Designing a nanobody against a bacterial TetR family transcriptional regulator

The target, a TetR family transcriptional regulator: MGVLADTARTRLQQAAVDLFGERGFDSTTAAEIAARAGVTERTFFRHFADKREVLFDGQAVLLEALLAAIDDIPPDAPPLGTLFRAFRSVCPLLDANRPFSEPRQAVISATPALQERELAKTAALAAALAQALRARGVPDDRAAFAAQIGMAVFAHVTVDWLEKSEPGLTDRLDRAEQDLKTLL

The starting nanobody, numbered sequentially along its chain: QVQLVESGGGSVQAGGSLRLSCAASGSGFVIFRMGWYRQAPGKQRELVAAISYAGTTKYADFVKGRFTISRDNAKNTVYLQMNSLKPEDTAVYYCKAKGVNINDPRRISDYWGQGTQVTVSS

In silico complex, binder last:
Amino acid sequence: MGVLADTARTRLQQAAVDLFGERGFDSTTAAEIAARAGVTERTFFRHFADKREVLFDGQAVLLEALLAAIDDIPPDAPPLGTLFRAFRSVCPLLDANRPFSEPRQAVISATPALQERELAKTAALAAALAQALRARGVPDDRAAFAAQIGMAVFAHVTVDWLEKSEPGLTDRLDRAEQDLKTLL
Amino acid sequence: QVQLVESGGGSVQAGGSLRLSCAASGSGFVIFRMGWYRQAPGKQRELVAAISYAGTTKYADFVKGRFTISRDNAKNTVYLQMNSLKPEDTAVYYCKAKGVNINDPRRISDYWGQGTQVTVSS
Repeated sequence: MGVLADTARTRLQQAAVDLFGERGFDSTTAAEIAARAGVTERTFFRHFADKREVLFDGQAVLLEALLAAIDDIPPDAPPLGTLFRAFRSVCPLLDANRPFSEPRQAVISATPALQERELAKTAALAAALAQALRARGVPDDRAAFAAQIGMAVFAHVTVDWLEKSEPGLTDRLDRAEQDLKTLL
Repeated sequence: QVQLVESGGGSVQAGGSLRLSCAASGSGFVIFRMGWYRQAPGKQRELVAAISYAGTTKYADFVKGRFTISRDNAKNTVYLQMNSLKPEDTAVYYCKAKGVNINDPRRISDYWGQGTQVTVSS
């Protein structure tokens, strides 16, 4: 278990995953999350628009990190390989957030409405990555295919990694990329 | 709090070599990109080289194969091997790290070292 920073935001996130696991997502209110975290309901809403958003807060930073990693790669590199290099570069961010991500994933897996939102967020990330590839000169269809395939693999690998201790995320990404090559 | 400490600077004659080192220390941060910038007197700070956690490298055009960046992820340390140095390489070299403060994980931040002087004489 890693050590989470002790801020109102992180206390709210931890309280939410704990309560969602104990009582279910639908049965948990923002007021209850705030009380568990030792803050007011007003403080909750200062940080999050609703109780769902506690579980989906990290995507903007992940996307920003991925886009920065893509910008470092030569523009003539193959599109799918570019995405895998970017995924590997953000592994330390995912590793640091693992103590929250594990219980978060368990709650999402148990809650159909959250699964639907997770899929929508994954699709939005794929669309943003496709746009980044197009900006580098990749034709539209190839950019969309690479982004959809890359994000599907990244999401699958991440979920599997959160369920098992070994191997590490970088090794899983390397194996997944090799497996894709054998499917072609 | 992250601290970046550069070392390895100094004076060398044209054609010589130097190896710069920058160690990131402290707690409460996650670093996914490190690099070197330089600033000569009266000029703007410019990228020299950068390297991601995964080992992806980027070099400024003026490097032309003379410099090599590398990193040791276990030590949060980045190195710049500088060969075939020219007088125009004279500058203060700054280490930069891009990362996330665990206490404010919604924002990517840049962290800078204090700089190390490199002087290349004719």

Every structure and every change in binding described here is a computed prediction, not a measurement.

What happens with P105F, in the binder's CDR3, where the proline only grazes the target's V61? Predicted binding is improved, and this mutant becomes the incumbent. The phenylalanine lies against the target's A96 and N97, so the likely gain is a large ring covering surface that the proline did not reach.

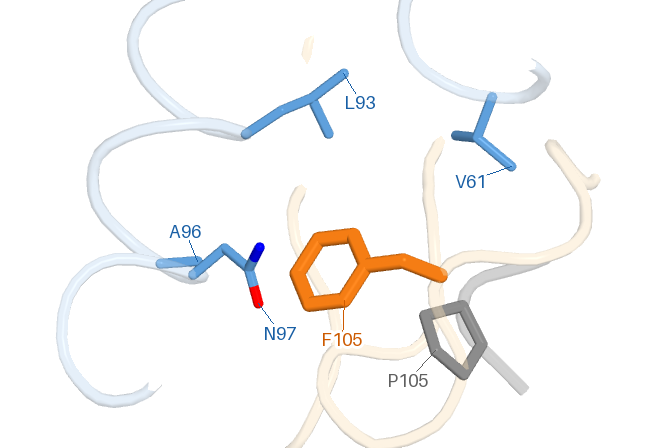
P105F near the target's V61, L93, A96 and N97, with the old side chain in gray, the new one in orange and target residues in blue. Only one of the repeated predictions is pictured each time, with dashes for its possible hydrogen bonds; only those that persist from model to model count as bonds in the text.

How does R33K+S52P+K58R+N103E fare? In CDR1, R33 rests on the target's D72 and forms a salt bridge with it. S52 and K58 in CDR2 brush the target's S89 and D71/D72 respectively, and N103 in CDR3 brushes its T10. The mutant ranks far worse and is set aside. K33 keeps the salt bridge without the packing, R58 leans on D72, and P52 and E103 make only glancing contacts. The lost packing may matter, but no single mutation can be blamed.

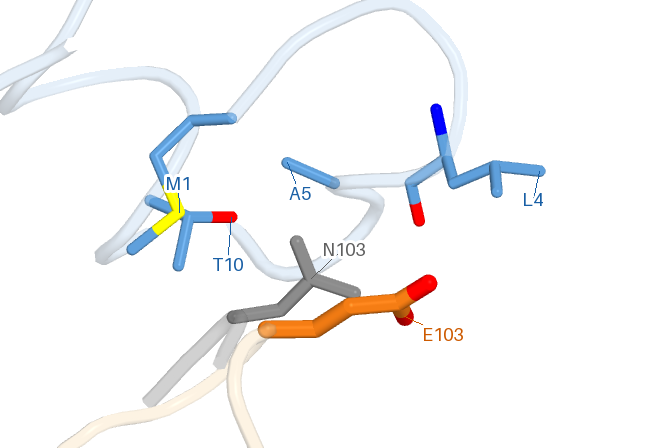
N103E beside the target's L4, A5 and T10.

And V30E+R33K+V100F+R106Y? The binder's V30 sits on the target's P92 and L93, V100 on L93, and R33 pairs with D72. R106 bridges to the target's D57 while pressing against its similarly charged R9. The combination is predicted to be strongly deleterious, and no reliable complex emerges. A charge on a nonpolar patch and a ring in a valine's space are both plausible causes.

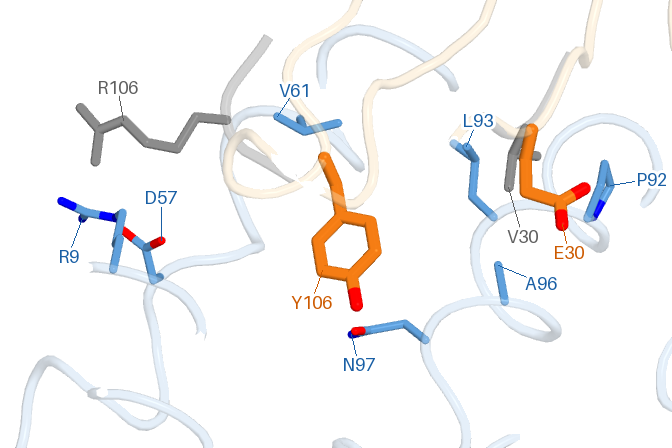
R106Y and V30E laid onto the earlier design's pose, with the target's R9, D57, P92 and L93.

What about V100W alone, replacing the CDR3 valine that meets the target's L93? Predicted binding is sharply reduced, and the nanobody can no longer be placed with confidence. Tryptophan is hydrophobic too, so size is the likelier problem, which would also fit the previous mutant's phenylalanine here.

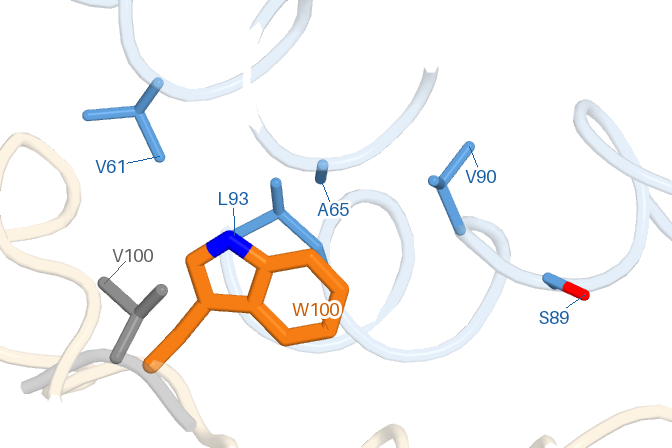
V100W among the target's V61, A65, S89 and L93.

What would you expect of V30F+S52H+K58R? V30 contacts the target's P92 and L93, while S52 and K58 lie at the fringes of its S89 and D71/D72. This ranks far worse, with no dependable binding geometry. All three side chains grow, so crowding is possible, though their effects cannot be separated.

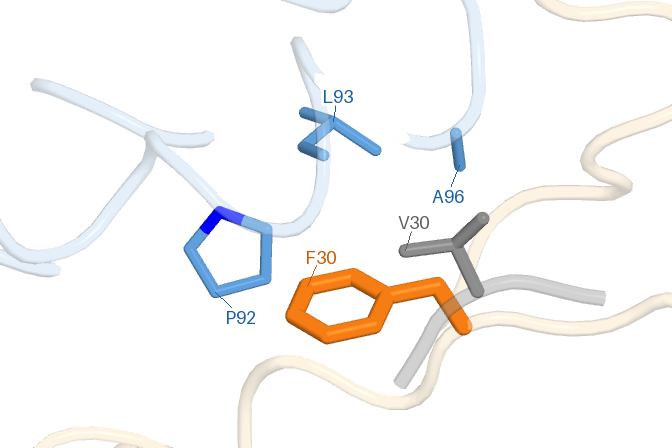
V30F facing the target's P92, L93 and A96.

Does N103R make a difference, given the asparagine's faint contact with the target's T10? It is predicted to be neutral, and the incumbent stays. R103 is modelled with a backbone hydrogen bond to T10, an interaction that does not seem to exploit arginine's charge.

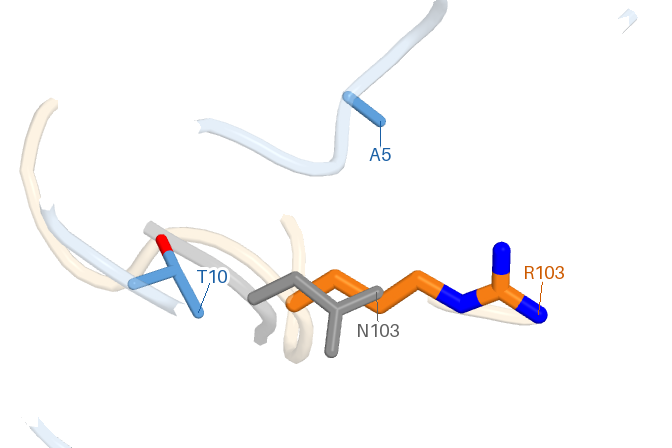
N103R near the target's A5 and T10.

How about T57N+I102V+I108F? The binder's T57 skims the target's D72 and I102 skims A96, whereas I108, in CDR3, sits firmly on the helix bearing E64 and A65. The set is expected to hurt badly, and the modelled docking becomes uncertain. I108F alters the most substantial contact and is a natural suspect, but it is not tested alone.

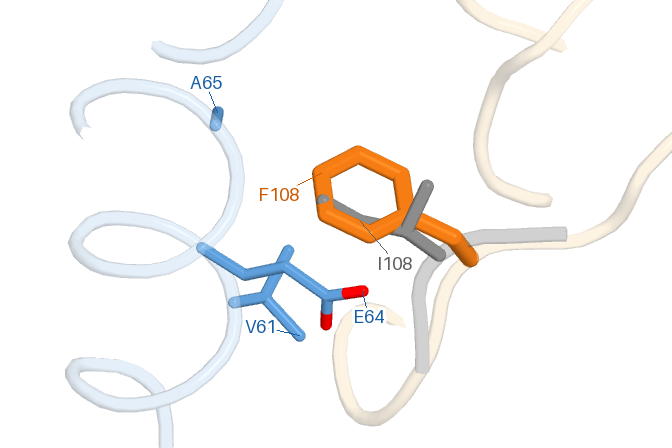
I108F against the target's V61, E64 and A65.

Where does F32S lead, at a CDR1 phenylalanine touching the target's A65 and L93? Predicted binding drops steeply, leaving no credible arrangement of the two proteins. A small polar serine presumably cannot cover these nonpolar residues, although the ring could also be supporting the binder's own loops.

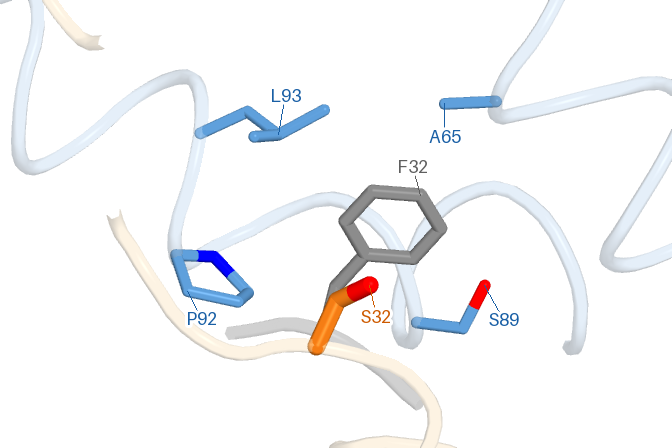
F32S laid onto the earlier design's pose, with the target's A65, S89, P92 and L93.

What comes of K98S+G99A+D104N+F105P, all in CDR3? K98, G99 and D104 have no persistent contact with the target, and F105 lies on its A96 and N97. The mutant ranks far worse and yields no trustworthy complex. Restoring the proline undoes the earlier gain, but the starting design docked with that proline, so the other mutations probably contribute, perhaps by reshaping the loop.

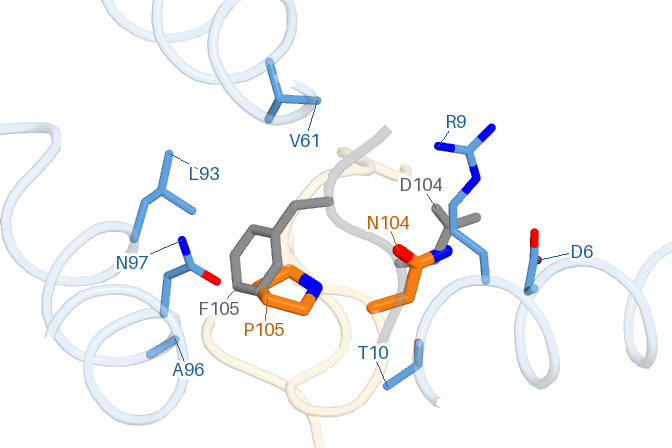
F105P and D104N with the target's R9, T10, A96 and N97.

Now take R106H: what follows from replacing an arginine that bridges to the target's D57 and lies against its R9? The mutation is predicted to be beneficial and gives a new incumbent. Histidine keeps the packing against R9, while both the salt bridge and the meeting of positive charges disappear. Relieving that repulsion with a compact, largely neutral ring seems to be worth more than the bridge.

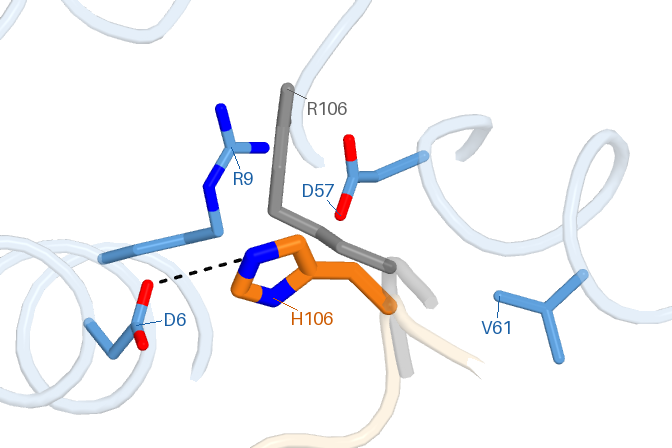
R106H near the target's D6, R9 and D57.

What does Y53V do, where the CDR2 tyrosine rests on the target's P92? It is predicted to be very harmful. Valine still contacts P92 and also meets S89, and the binder's H106 gains packing and a hydrogen bond with the target's D57, so the contacts do not explain the loss. An aromatic face may simply suit the proline ring better.

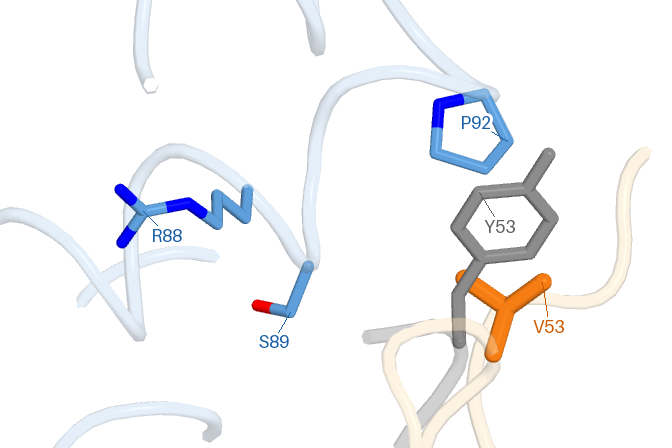
Y53V beside the target's R88, S89 and P92.

And F32V, another replacement for the ring on the target's A65 and L93? Predicted binding is greatly reduced, with no convincing placement of the nanobody. In this incumbent, staying nonpolar is evidently not enough to offset the lost bulk.

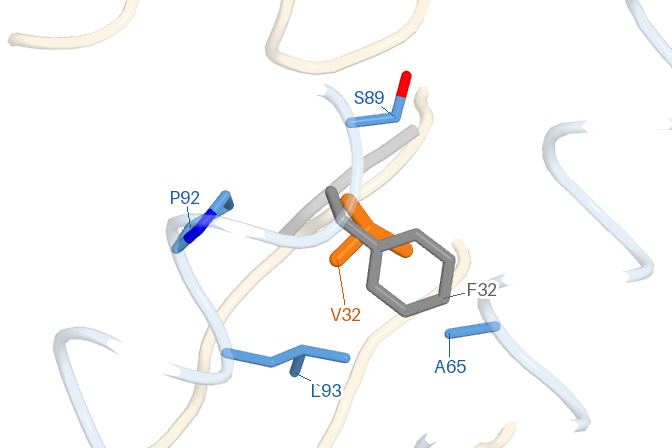
F32V with the target's A65, S89, P92 and L93.

What is the effect of G28S+T56D+N103R? G28 in CDR1 has no lasting target contact, T56 in CDR2 touches the target's D72, and N103 is now modelled with a backbone hydrogen bond to T10. The trio is expected to help, and all three mutations enter the incumbent. S28 stays off the target. D56 contacts D72 and I73 and forms a salt bridge with the target's R85, while R103 meets L4 and bridges to D6. Complementary charges are a plausible explanation. N103R was neutral alone in an earlier background, which hints at T56D without isolating it.

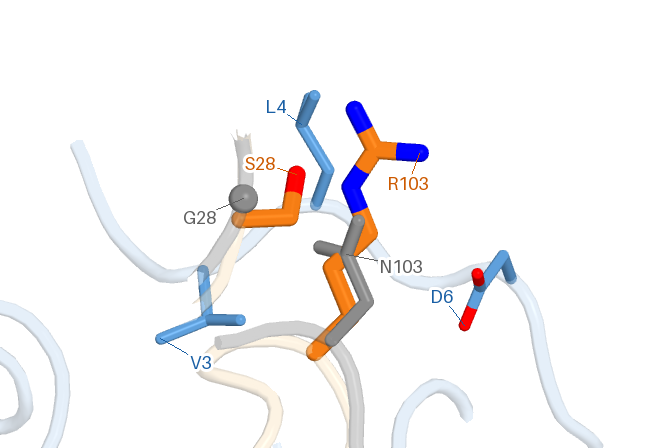
N103R and G28S, with the target's V3, L4 and D6.

How will T57L+F105L+I108L rank? The binder's T57 is in slight contact with the target's D72, F105 covers A96 and N97, and I108 covers V61, E64 and A65. It ranks far worse. Each leucine keeps its predecessor's partners, but elsewhere D56 loses its packing with the target's D72, and R103 with L4 and D6. Altered side-chain shapes may shift the fit across the interface, though which mutation is responsible is unclear.

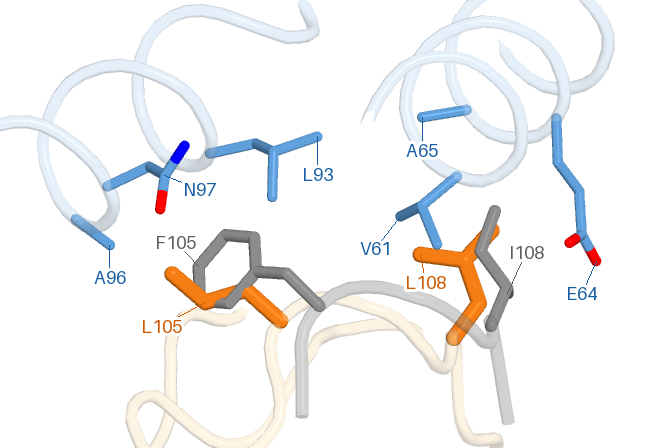
F105L and I108L with the target's V61, E64, A65, A96 and N97.

What of I31F+F32V+R107E+S109Y? I31 and S109 make no consistent target contact, F32 lies on the target's A65 and L93, and R107 grazes V61. Predicted binding is improved, and all four are carried forward. V32 keeps both partners, E107 still only grazes V61, and F31 and Y109 stay off the target. Elsewhere, the binder's R33 gains contact with the target's A68, S52 a backbone hydrogen bond to D72, and K98 a salt bridge with E64, while V30 loses A96 and R103 loses its packing on D6. F32V was strongly deleterious alone, so its new surroundings apparently compensate, perhaps by letting the loops settle differently.

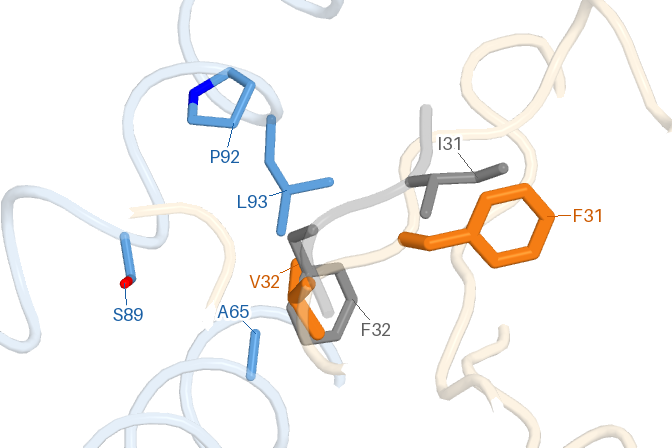
F32V and I31F, with the target's A65, S89, P92 and L93.

Does E107L matter, at a glutamate just within reach of the target's V61? Predicted binding is essentially unchanged, so E107 is kept. Leucine comes no closer to real packing, and the binder's V100, R103 and D104 lose contacts with the target's V61, A5 and T10 at no evident cost. Position 107 seems peripheral.

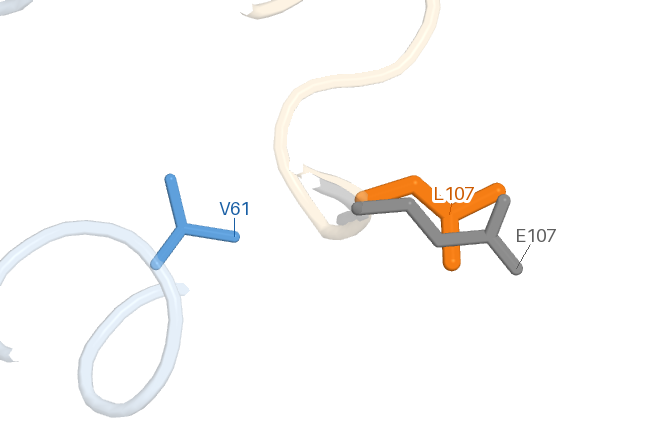
E107L beside the target's V61.

What happens with R33F, where the arginine lies across the target's A68 and forms a salt bridge with D72? The mutant ranks far worse. Phenylalanine cannot pair with the carboxylate and hardly reaches it. The binder's V32 also loses contact with A65, and S52 and A54 lose their backbone hydrogen bonds to D72 and S89, suggesting that the arginine anchors this side of the interface.

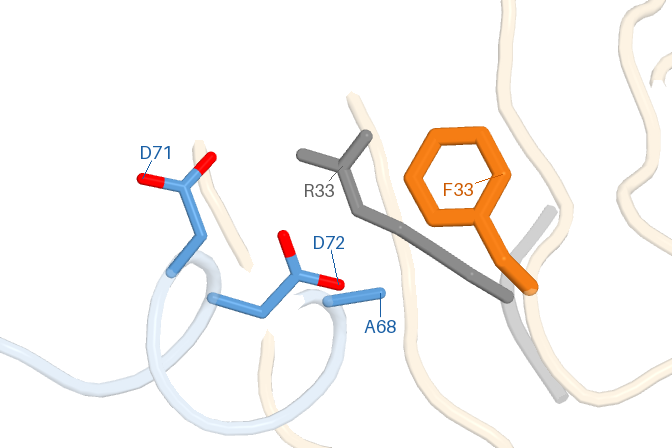
R33F facing the target's A68, D71 and D72.

The best design overall carries G28S+I31F+F32V+T56D+N103R+P105F+R106H+R107E+S109Y. It ranks far better than the start, and its interface is predicted with confidence.

Its sequence: QVQLVESGGGSVQAGGSLRLSCAASGSSFVFVRMGWYRQAPGKQRELVAAISYAGDTKYADFVKGRFTISRDNAKNTVYLQMNSLKPEDTAVYYCKAKGVNIRDFHEIYDYWGQGTQVTVSS

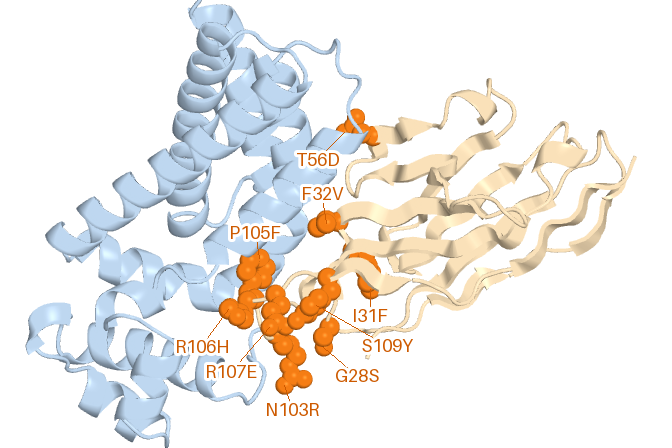
The whole final complex, with the target in pale blue, the binder in pale orange and side chains that differ from the start as orange spheres.

So what does this target want? The predictions favor nonpolar cover for its helical surface around V61, A65, P92 and L93, supplied by the binder's V30, V32, V100 and I108, with aromatic rings at 53, over S89 and P92, and at 105, beside L93 and N97. Around that core they favor matched charges: the binder's R33 with the target's D72 above all, and, on less direct evidence, D56 with R85 and K98 with E64. The small S52 and A54 provide hydrogen bonds to D72 and S89. Near the target's N-terminus, R103 lies along V3 to A5, and histidine is preferred to arginine at 106, where it meets R9 and hydrogen bonds to D57 in the final model.

The predictions argue against a bulky ring at 100, trading R33 for a hydrophobic ring, shrinking Y53, and placing a positive charge against the target's R9. Position 32 should be made smaller only with care, since valine is tolerated there only alongside other mutations.